# Nanobody design against a Burkholderia pentapeptide repeat protein

The target is a pentapeptide repeat-containing protein from Burkholderia pseudomallei, possibly a single domain of it. Its site combines an N-terminal helix with the adjoining strand and loops.

Target sequence: MSDLVHTALAALADTRTLTGIDLSDADLSGRDLSGCTFERVSLRGANLSAAQLDATRWLHCDLTGARLDGATR

Starting nanobody: QVQLVESGGGLVQAGGSLRLSCAASGSVDRIVVTGWYRQAPGKERELVAAIIIDTGITYYADSVKGRFTISRDNAKNTVYLQMNSLKPEDTAVYYCAALLMLEPDDYWGQGTQVTVSS

Folding the sequences together gives this model.
Amino acid sequence: MSDLVHTALAALADTRTLTGIDLSDADLSGRDLSGCTFERVSLRGANLSAAQLDATRWLHCDLTGARLDGATR
Amino acid sequence: QVQLVESGGGLVQAGGSLRLSCAASGSVDRIVVTGWYRQAPGKERELVAAIIIDTGITYYADSVKGRFTISRDNAKNTVYLQMNSLKPEDTAVYYCAALLMLEPDDYWGQGTQVTVSS
């Protein structure tokens, strides 16, 4: 995952929205993504295990093969 | 599907300033993040600054905070790096890179040399 992708993810703390990013196969395990909106994001095969996903919105995202073990509601 | 052209590099005395430009052409509406990297001889390439195009949110490496400023001009599809209080340690090739919407790999310019003399 490039440094520019990491920069976009870090900006979620301010924007609560991520748009147009390819996060295929990314390791997002244990992240607090609560209240975030994801628009046009690829999460194919991504690891979202134990992530906090409360009150998230998912618009035109691809979650094929993503792992969600232990992720919150 | 974008081309990035850096300019503004050169030789400058320590304490001086330079402004780098990264002009984007092609599918510029798909750019999500633009960043400036640098690579000094014998060192790994490092991200020094980045800007998220839609929000204007910026990132800076600790080594340049307070001295470098990244900004953009949407009308010209150009991202700038204002480099103030330059030190010999800032000597490097500076590269512009862009992350495009839904693409896994970054696009890169060819680089511009910055040399800071004491």
């Amino acid at each position: 995952m490039s440094d520019l992708v990491h920069t976009a993810l870090a900006a979620l703390a301010d924007t609560r929205t991520l748009t147009g990013i390819d996060l295929s196969d990314a390791d997002l395990s244990g992240r607090d993504l609560s209240g975030c909106t994801f628009e046009r994001v690829s999460l194919r095969g991504a690891n979202l295990s134990a992530a906090q996903l409360d009150a998230t919105r998912w618009l035109h995202c691809d979650l094929t093969g993503a792992r969600l073990d232990g992720a919150t509601r | 599907q974008v081309q990035l052209v850096e300019s503004g590099g050169g030789l400058v005395q320590a304490g001086g300033s330079l402004r780098l430009s990264c002009a984007a052409s092609g599918s510029v509406d798909r750019i999500v993040v633009t960043g400036w990297y640098r690579q000094a001889p014998g060192k790994e390439r490092e991200l020094v600054a980045a800007i998220i195009i839609d929000t204007g949110i910026t990132y800076y490496a600790d080594s340049v905070k307070g001295r470098f400023t990244i900004s953009r001009d949407n009308a010209k599809n150009t991202v700038y790096l204002q480099m103030n209080s330059l030190k010999p340690e800032d000597t490097a090739v500076y590269y512009c890179a862009a992350l495009l919407m839904l693409e896994p790999d970054d696009y890169w310019g060819q680089g511009t040399q910055v040399t800071v003399s004491s």

All structures and binding effects are predictions and may be mistaken. Numbering is sequential along each chain, and residues belong to the binder unless marked as the target's. Each round mutates the parent sequence, meaning the best design so far.

## Round 1

G35K, A97G, L99F and D106P surround target L4. G35 and A97 graze it, L99 packs against target L4 and V5, and D106 rests on target L4 while hydrogen-bonding to target S2.

Consider this set, which is predicted to worsen binding sharply. No reliable pose emerges. Lysine may bring bulk and charge into a nonpolar pocket, though no mutation is isolated.

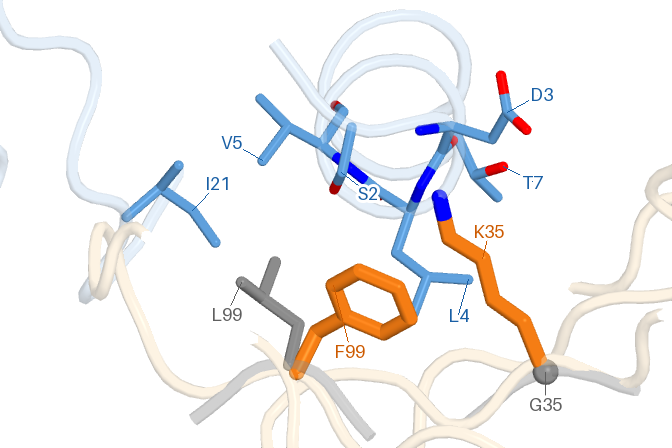
L99F and G35K are overlaid on the parent pose near target L4 and V5, with old side chains gray, new ones orange and target residues blue. Throughout, dashed lines are the polar contacts of just the one model drawn; only those that persist from model to model count as bonds in the text.

## Round 2

The mutations are V33I, I52V, Y59F and L102Y. V33 packs against target L4, I52 and Y59 brush the target helix, and L102 shares a backbone hydrogen bond with target G20.

Together they likely make a far looser binder than the parent sequence. The variant cannot be placed confidently, so contacts offer no explanation.

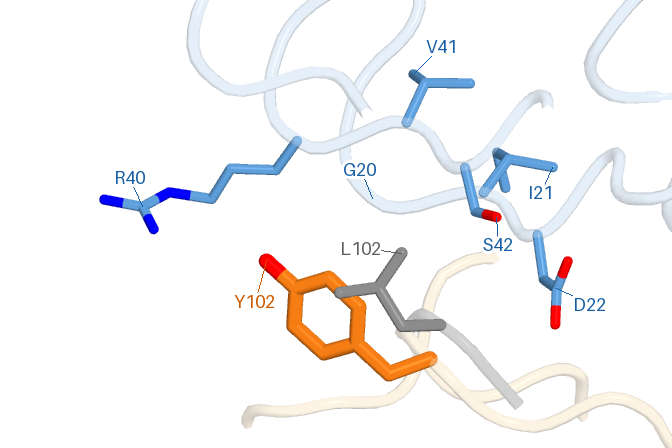
L102Y is overlaid on the parent pose near target G20 and R40.

## Round 3

A50V and I52V alter CDR2. A50 lightly touches target L4 and T7, while I52 skims target T7, A8 and A11.

The pair is predicted to reduce affinity. V50 packs against target L4 and T7, and Y59 against target T7, but L47 loses target D3 and V52 only grazes target A11. Added bulk at 50 may displace the helix, or valine at 52 may be too short.

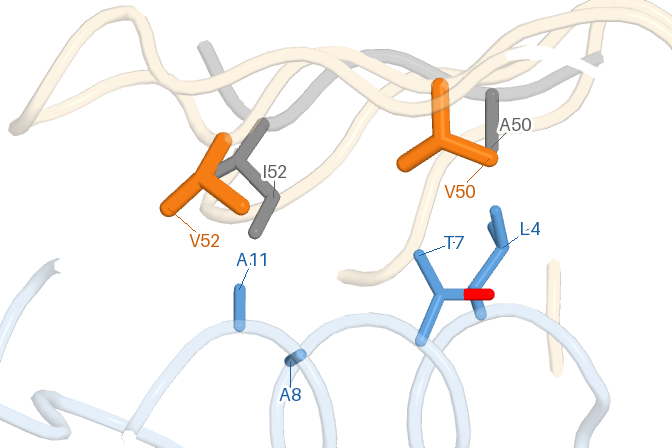
A50V and I52V appear with target L4, T7, A8 and A11.

## Round 4

Y59H, L102V and P104L replace residues that respectively brush target T7, bond to target G20 and skim target D22.

Relative to the parent sequence, modelled binding deteriorates severely, leaving the pose uncertain. A branched valine and the loss of proline could reshape CDR3, but histidine may also contribute.

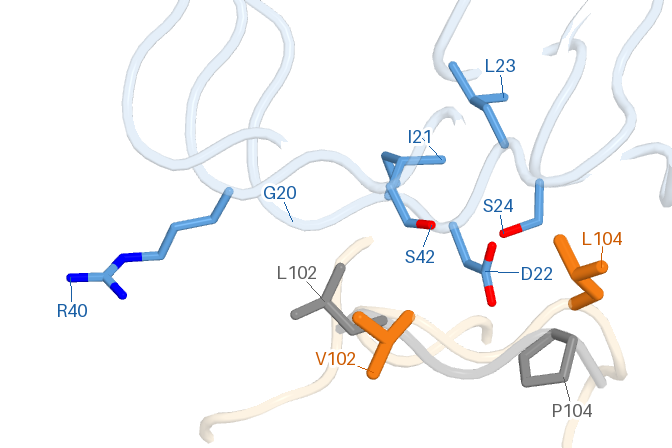
L102V and P104L are overlaid on the parent pose near target G20 and D22.

## Round 5

I52G and A97G remove side chains that lightly touch the helix, I52 at target T7, A8 and A11, and A97 at target L4.

The predicted binding call is a large loss, with no dependable pose. The glycines probably sacrifice nonpolar packing and loosen the backbone.

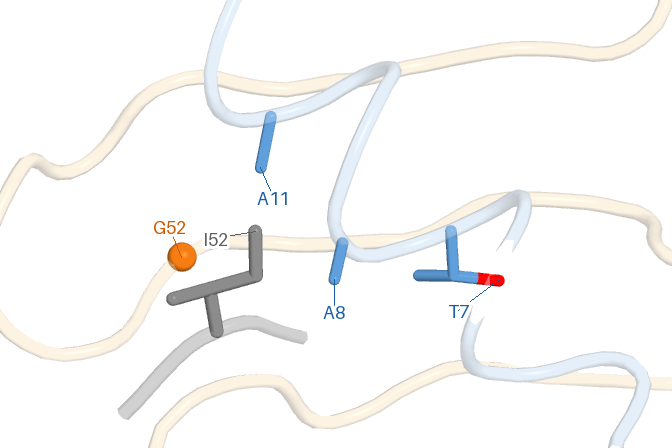
I52G appears with target T7, A8 and A11.

## Round 6

V32L, V33Y, M101T and L102Q span CDR1 and CDR3. V32 contacts target I21, V33 contacts target L4, and M101 and L102 lie against target G20.

Carrying these, the binder is expected to bind much worse than the parent sequence. Its placement is unresolved. Tyrosine may crowd target L4, while the polar replacements may weaken CDR3 packing.

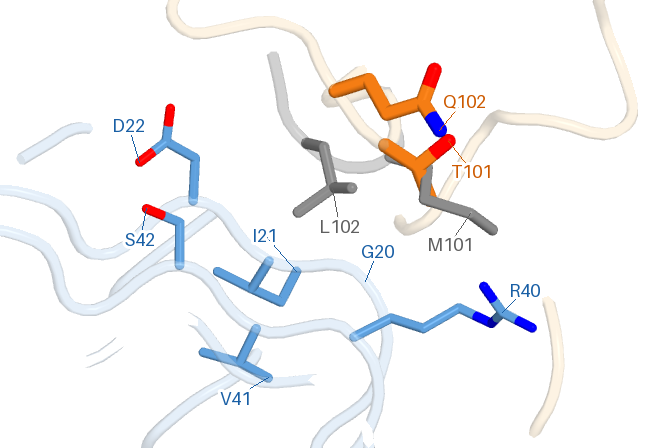
L102Q and M101T are overlaid on the parent pose near target G20 and I21.

## Round 7

The mutations are T34V, D54A and P104K. T34 and D54 have no stable target contact, and P104 grazes target D22.

Consider this trio, which tends to improve predicted binding. K104 packs against target D22 and hydrogen-bonds to target S24, including its backbone. V34 brushes target L4, I52 settles against target A11, and A54 stays out of contact. Lysine's reach toward a polar, acidic stretch plausibly helps, although its effect is not isolated. This variant becomes the parent sequence.

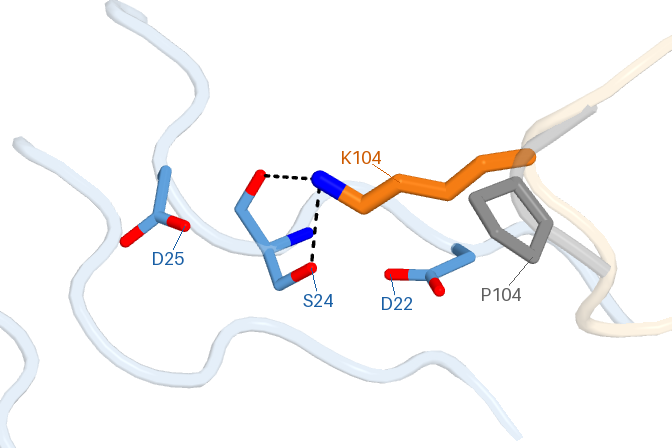
P104K appears with target D22, S24 and D25.

## Round 8

V34I, Y59F, L100F and E103T change residues in light contact with target L4, T7, G20 and D22, respectively.

They likely make the binder much looser than its parent. F59 packs against target T7, A10 and A11, and T103 still grazes target D22, but I34 and F100 lose contact. These larger residues may disturb the loops, though such small contact losses hardly explain the drop.

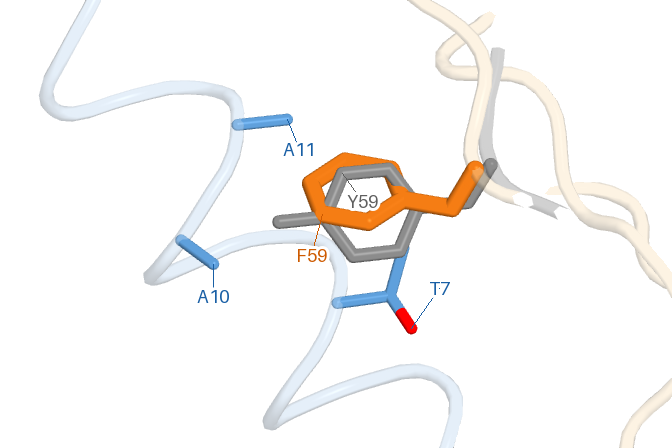
Y59F appears with target T7, A10 and A11.

## Round 9

G35Y and D106Q replace a glycine that skims target L4 and an aspartate that contacts target L4 and bonds to target S2.

The pair is predicted to reduce affinity greatly, and no convincing pose forms. An aromatic ring at 35 may occupy space that target L4 needs.

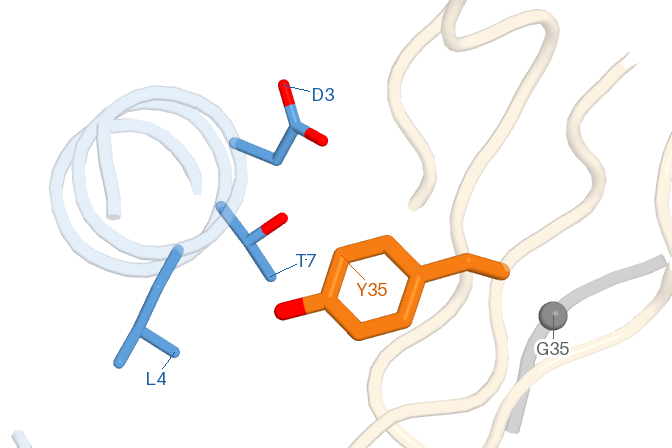
G35Y appears with target D3, L4 and T7.

## Round 10

V33Y and A50D change residues packed against target L4 and T7, respectively.

Against the parent sequence, computed binding deteriorates sharply, without a settled pose. As in round 6, tyrosine may be too large at 33, and burying aspartate against the helix is probably costly too.

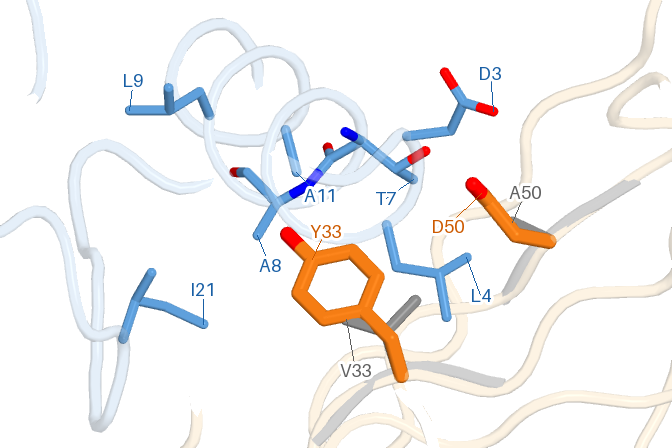
V33Y and A50D are overlaid on the parent pose near target L4 and T7.

## Round 11

The mutations are A97W, L102N, E103V and D106H. A97 grazes target L4 and E103 target D22, while L102 and D106 hydrogen-bond to target G20 and S2, respectively.

The binding call is a large predicted loss. No pose is trustworthy, so crowding by tryptophan near target L4 remains only one possible cause.

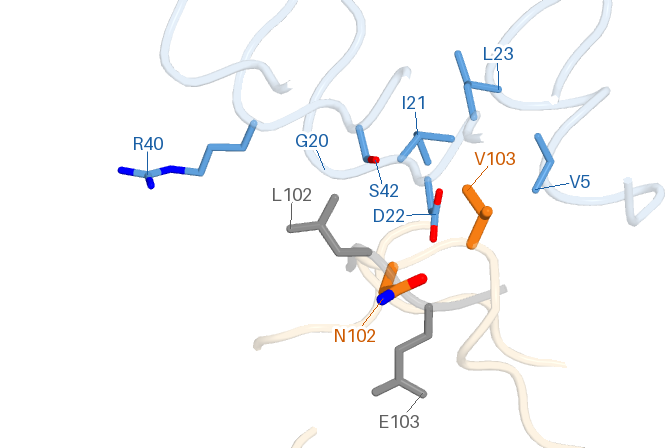
L102N and E103V are overlaid on the parent pose near target G20 and D22.

## Round 12

R30I, V32Y and I52V come together. R30 has no lasting contact, V32 meets target I21, and I52 now packs against target T7, A8 and A11.

With these mutations, the binder is modelled to bind far worse than its parent. I30 remains uninvolved and Y32 spreads across target A8, L18, T19 and I21. However, V52 only brushes target A11, and K104 loses a hydrogen bond to target S24. Lost helix packing may outweigh the ring's new contacts.

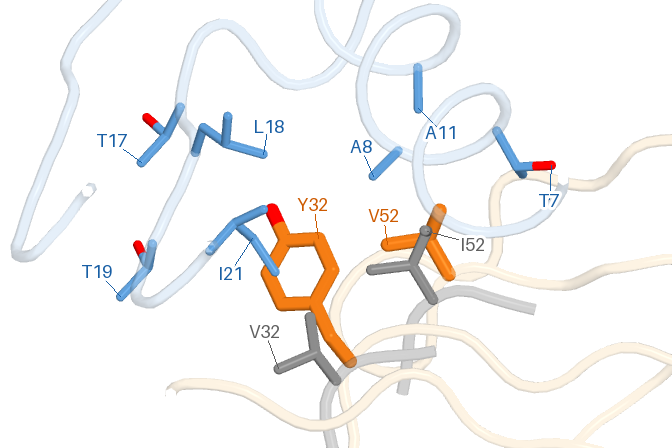
V32Y and I52V appear with target A8, A11, L18 and I21.

## Round 13

The mutations are T55S, Y59F, L102Y and E103I. T55 packs against target T15, L102 bonds to target G20, and Y59 and E103 skim target T7 and D22, respectively.

Consider this combination, which is expected to improve binding. F59 packs against target T7, A10 and A11, and Y102 keeps the backbone bond while adding a hydrogen bond to target R40. S55 and I103 make only light contact. V33 gains target T7, L99 gains target I21, and K104 forms a salt bridge with target D25. I52 loses target A8, and K104 a bond to target S24.

Both rings plausibly help, yet they also occur in round 2, and F59 in round 8, so the accompanying residues appear to matter. All four mutations enter the parent sequence.

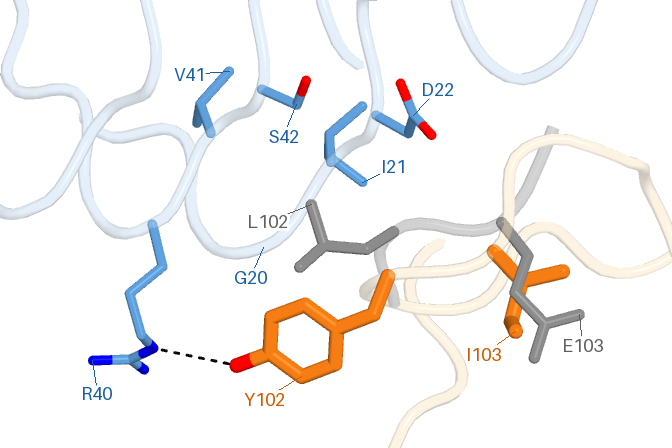
L102Y and E103I appear with target G20, D22 and R40.

## Round 14

I52N and I57L alter CDR2, where I52 packs against target T7 and A11, and I57 against target D14.

Compared with the parent sequence, they are predicted to lower affinity. L57 contacts target A11 and D14, and Y102 packs against target R40, but N52 merely grazes target A11 and T15. K104 loses its links to target S24 and D25. Polar asparagine probably suits this alanine-rich face poorly.

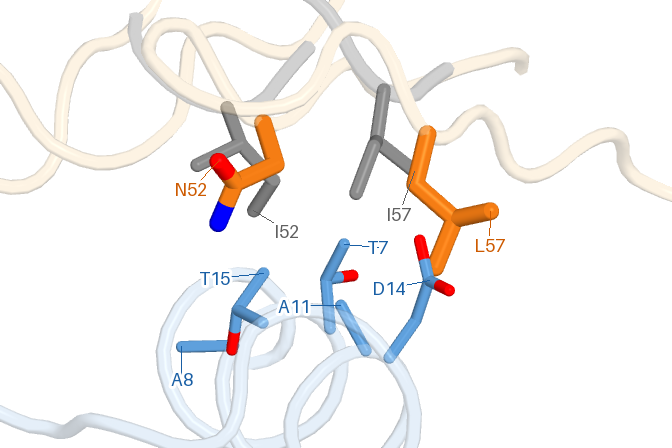
I57L and I52N appear with target T7, A11 and D14.

## Round 15

R30I and V32Y alter CDR1. R30 has no steady partner, and V32 rests against target I21.

The pair likely makes a tighter binder than the parent sequence. Y32 packs against target A8, L18 and I21 and hydrogen-bonds to the backbone of target T17, although K104 loses its salt bridge and D106 its packing against target L4. I30 makes no stable contact, so tyrosine is the likelier contributor. The contrast with round 12 implicates I52V there, though the parents also differ. Both mutations are carried forward.

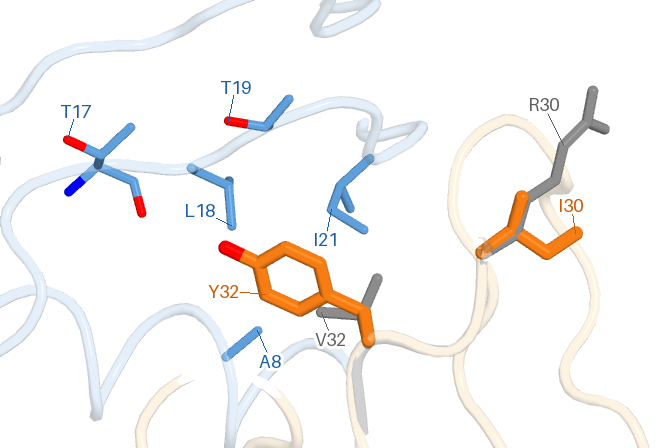
V32Y and R30I appear with target A8, T17, L18 and I21.

## Round 16

G35D and S55G replace residues that lightly touch target L4 and T15, respectively.

The computed binding call is a heavy loss, with no reliable pose. Lysine, tyrosine and aspartate at 35 all accompany this result, suggesting a lack of room, though none is tested alone.

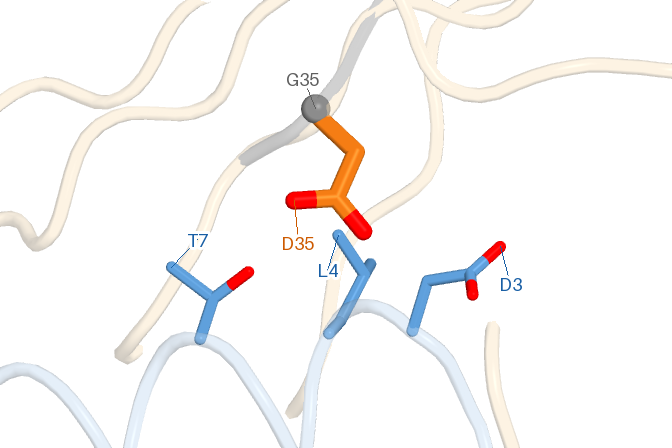
G35D is overlaid on the parent pose near target D3, L4 and T7.

## Final design and target preferences

The best design comes from round 15 and is predicted to bind far better than the start. It carries R30I, V32Y, T34V, D54A, T55S, Y59F, L102Y, E103I and P104K.

Final sequence: QVQLVESGGGLVQAGGSLRLSCAASGSVDIIYVVGWYRQAPGKERELVAAIIIASGITFYADSVKGRFTISRDNAKNTVYLQMNSLKPEDTAVYYCAALLMYIKDDYWGQGTQVTVSS

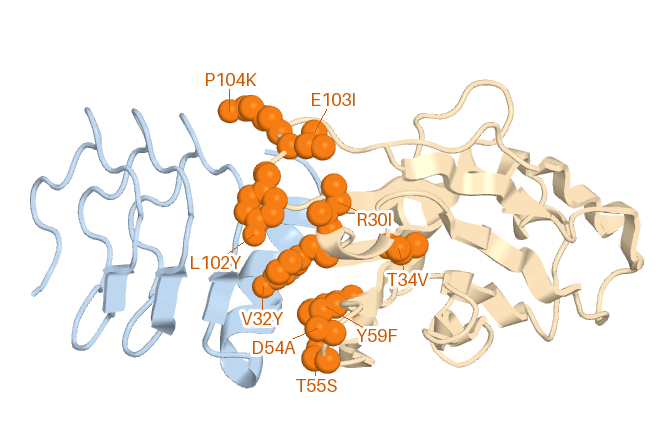
The final complex shows the target in pale blue and the binder in pale orange, with mutated side chains as orange spheres.

The predictions favor a largely nonpolar cradle for the helix. V33, Y37 and L99 surround target L4, while A50, I52 and F59 cover the face around target T7 and A11. Tyrosine at 32 bridges the target's helix and strand.

Around the edges, they favor hydrogen bonding: Y102 to target G20 and R40, a long lysine at 104 to the backbone of target S24, and D106 to target S2.

They disfavor replacing G35 or A97, enlarging V33, placing bulk or charge at 50, and making I52 shorter or polar. Because every mutation is tested alongside others, these preferences remain inferences.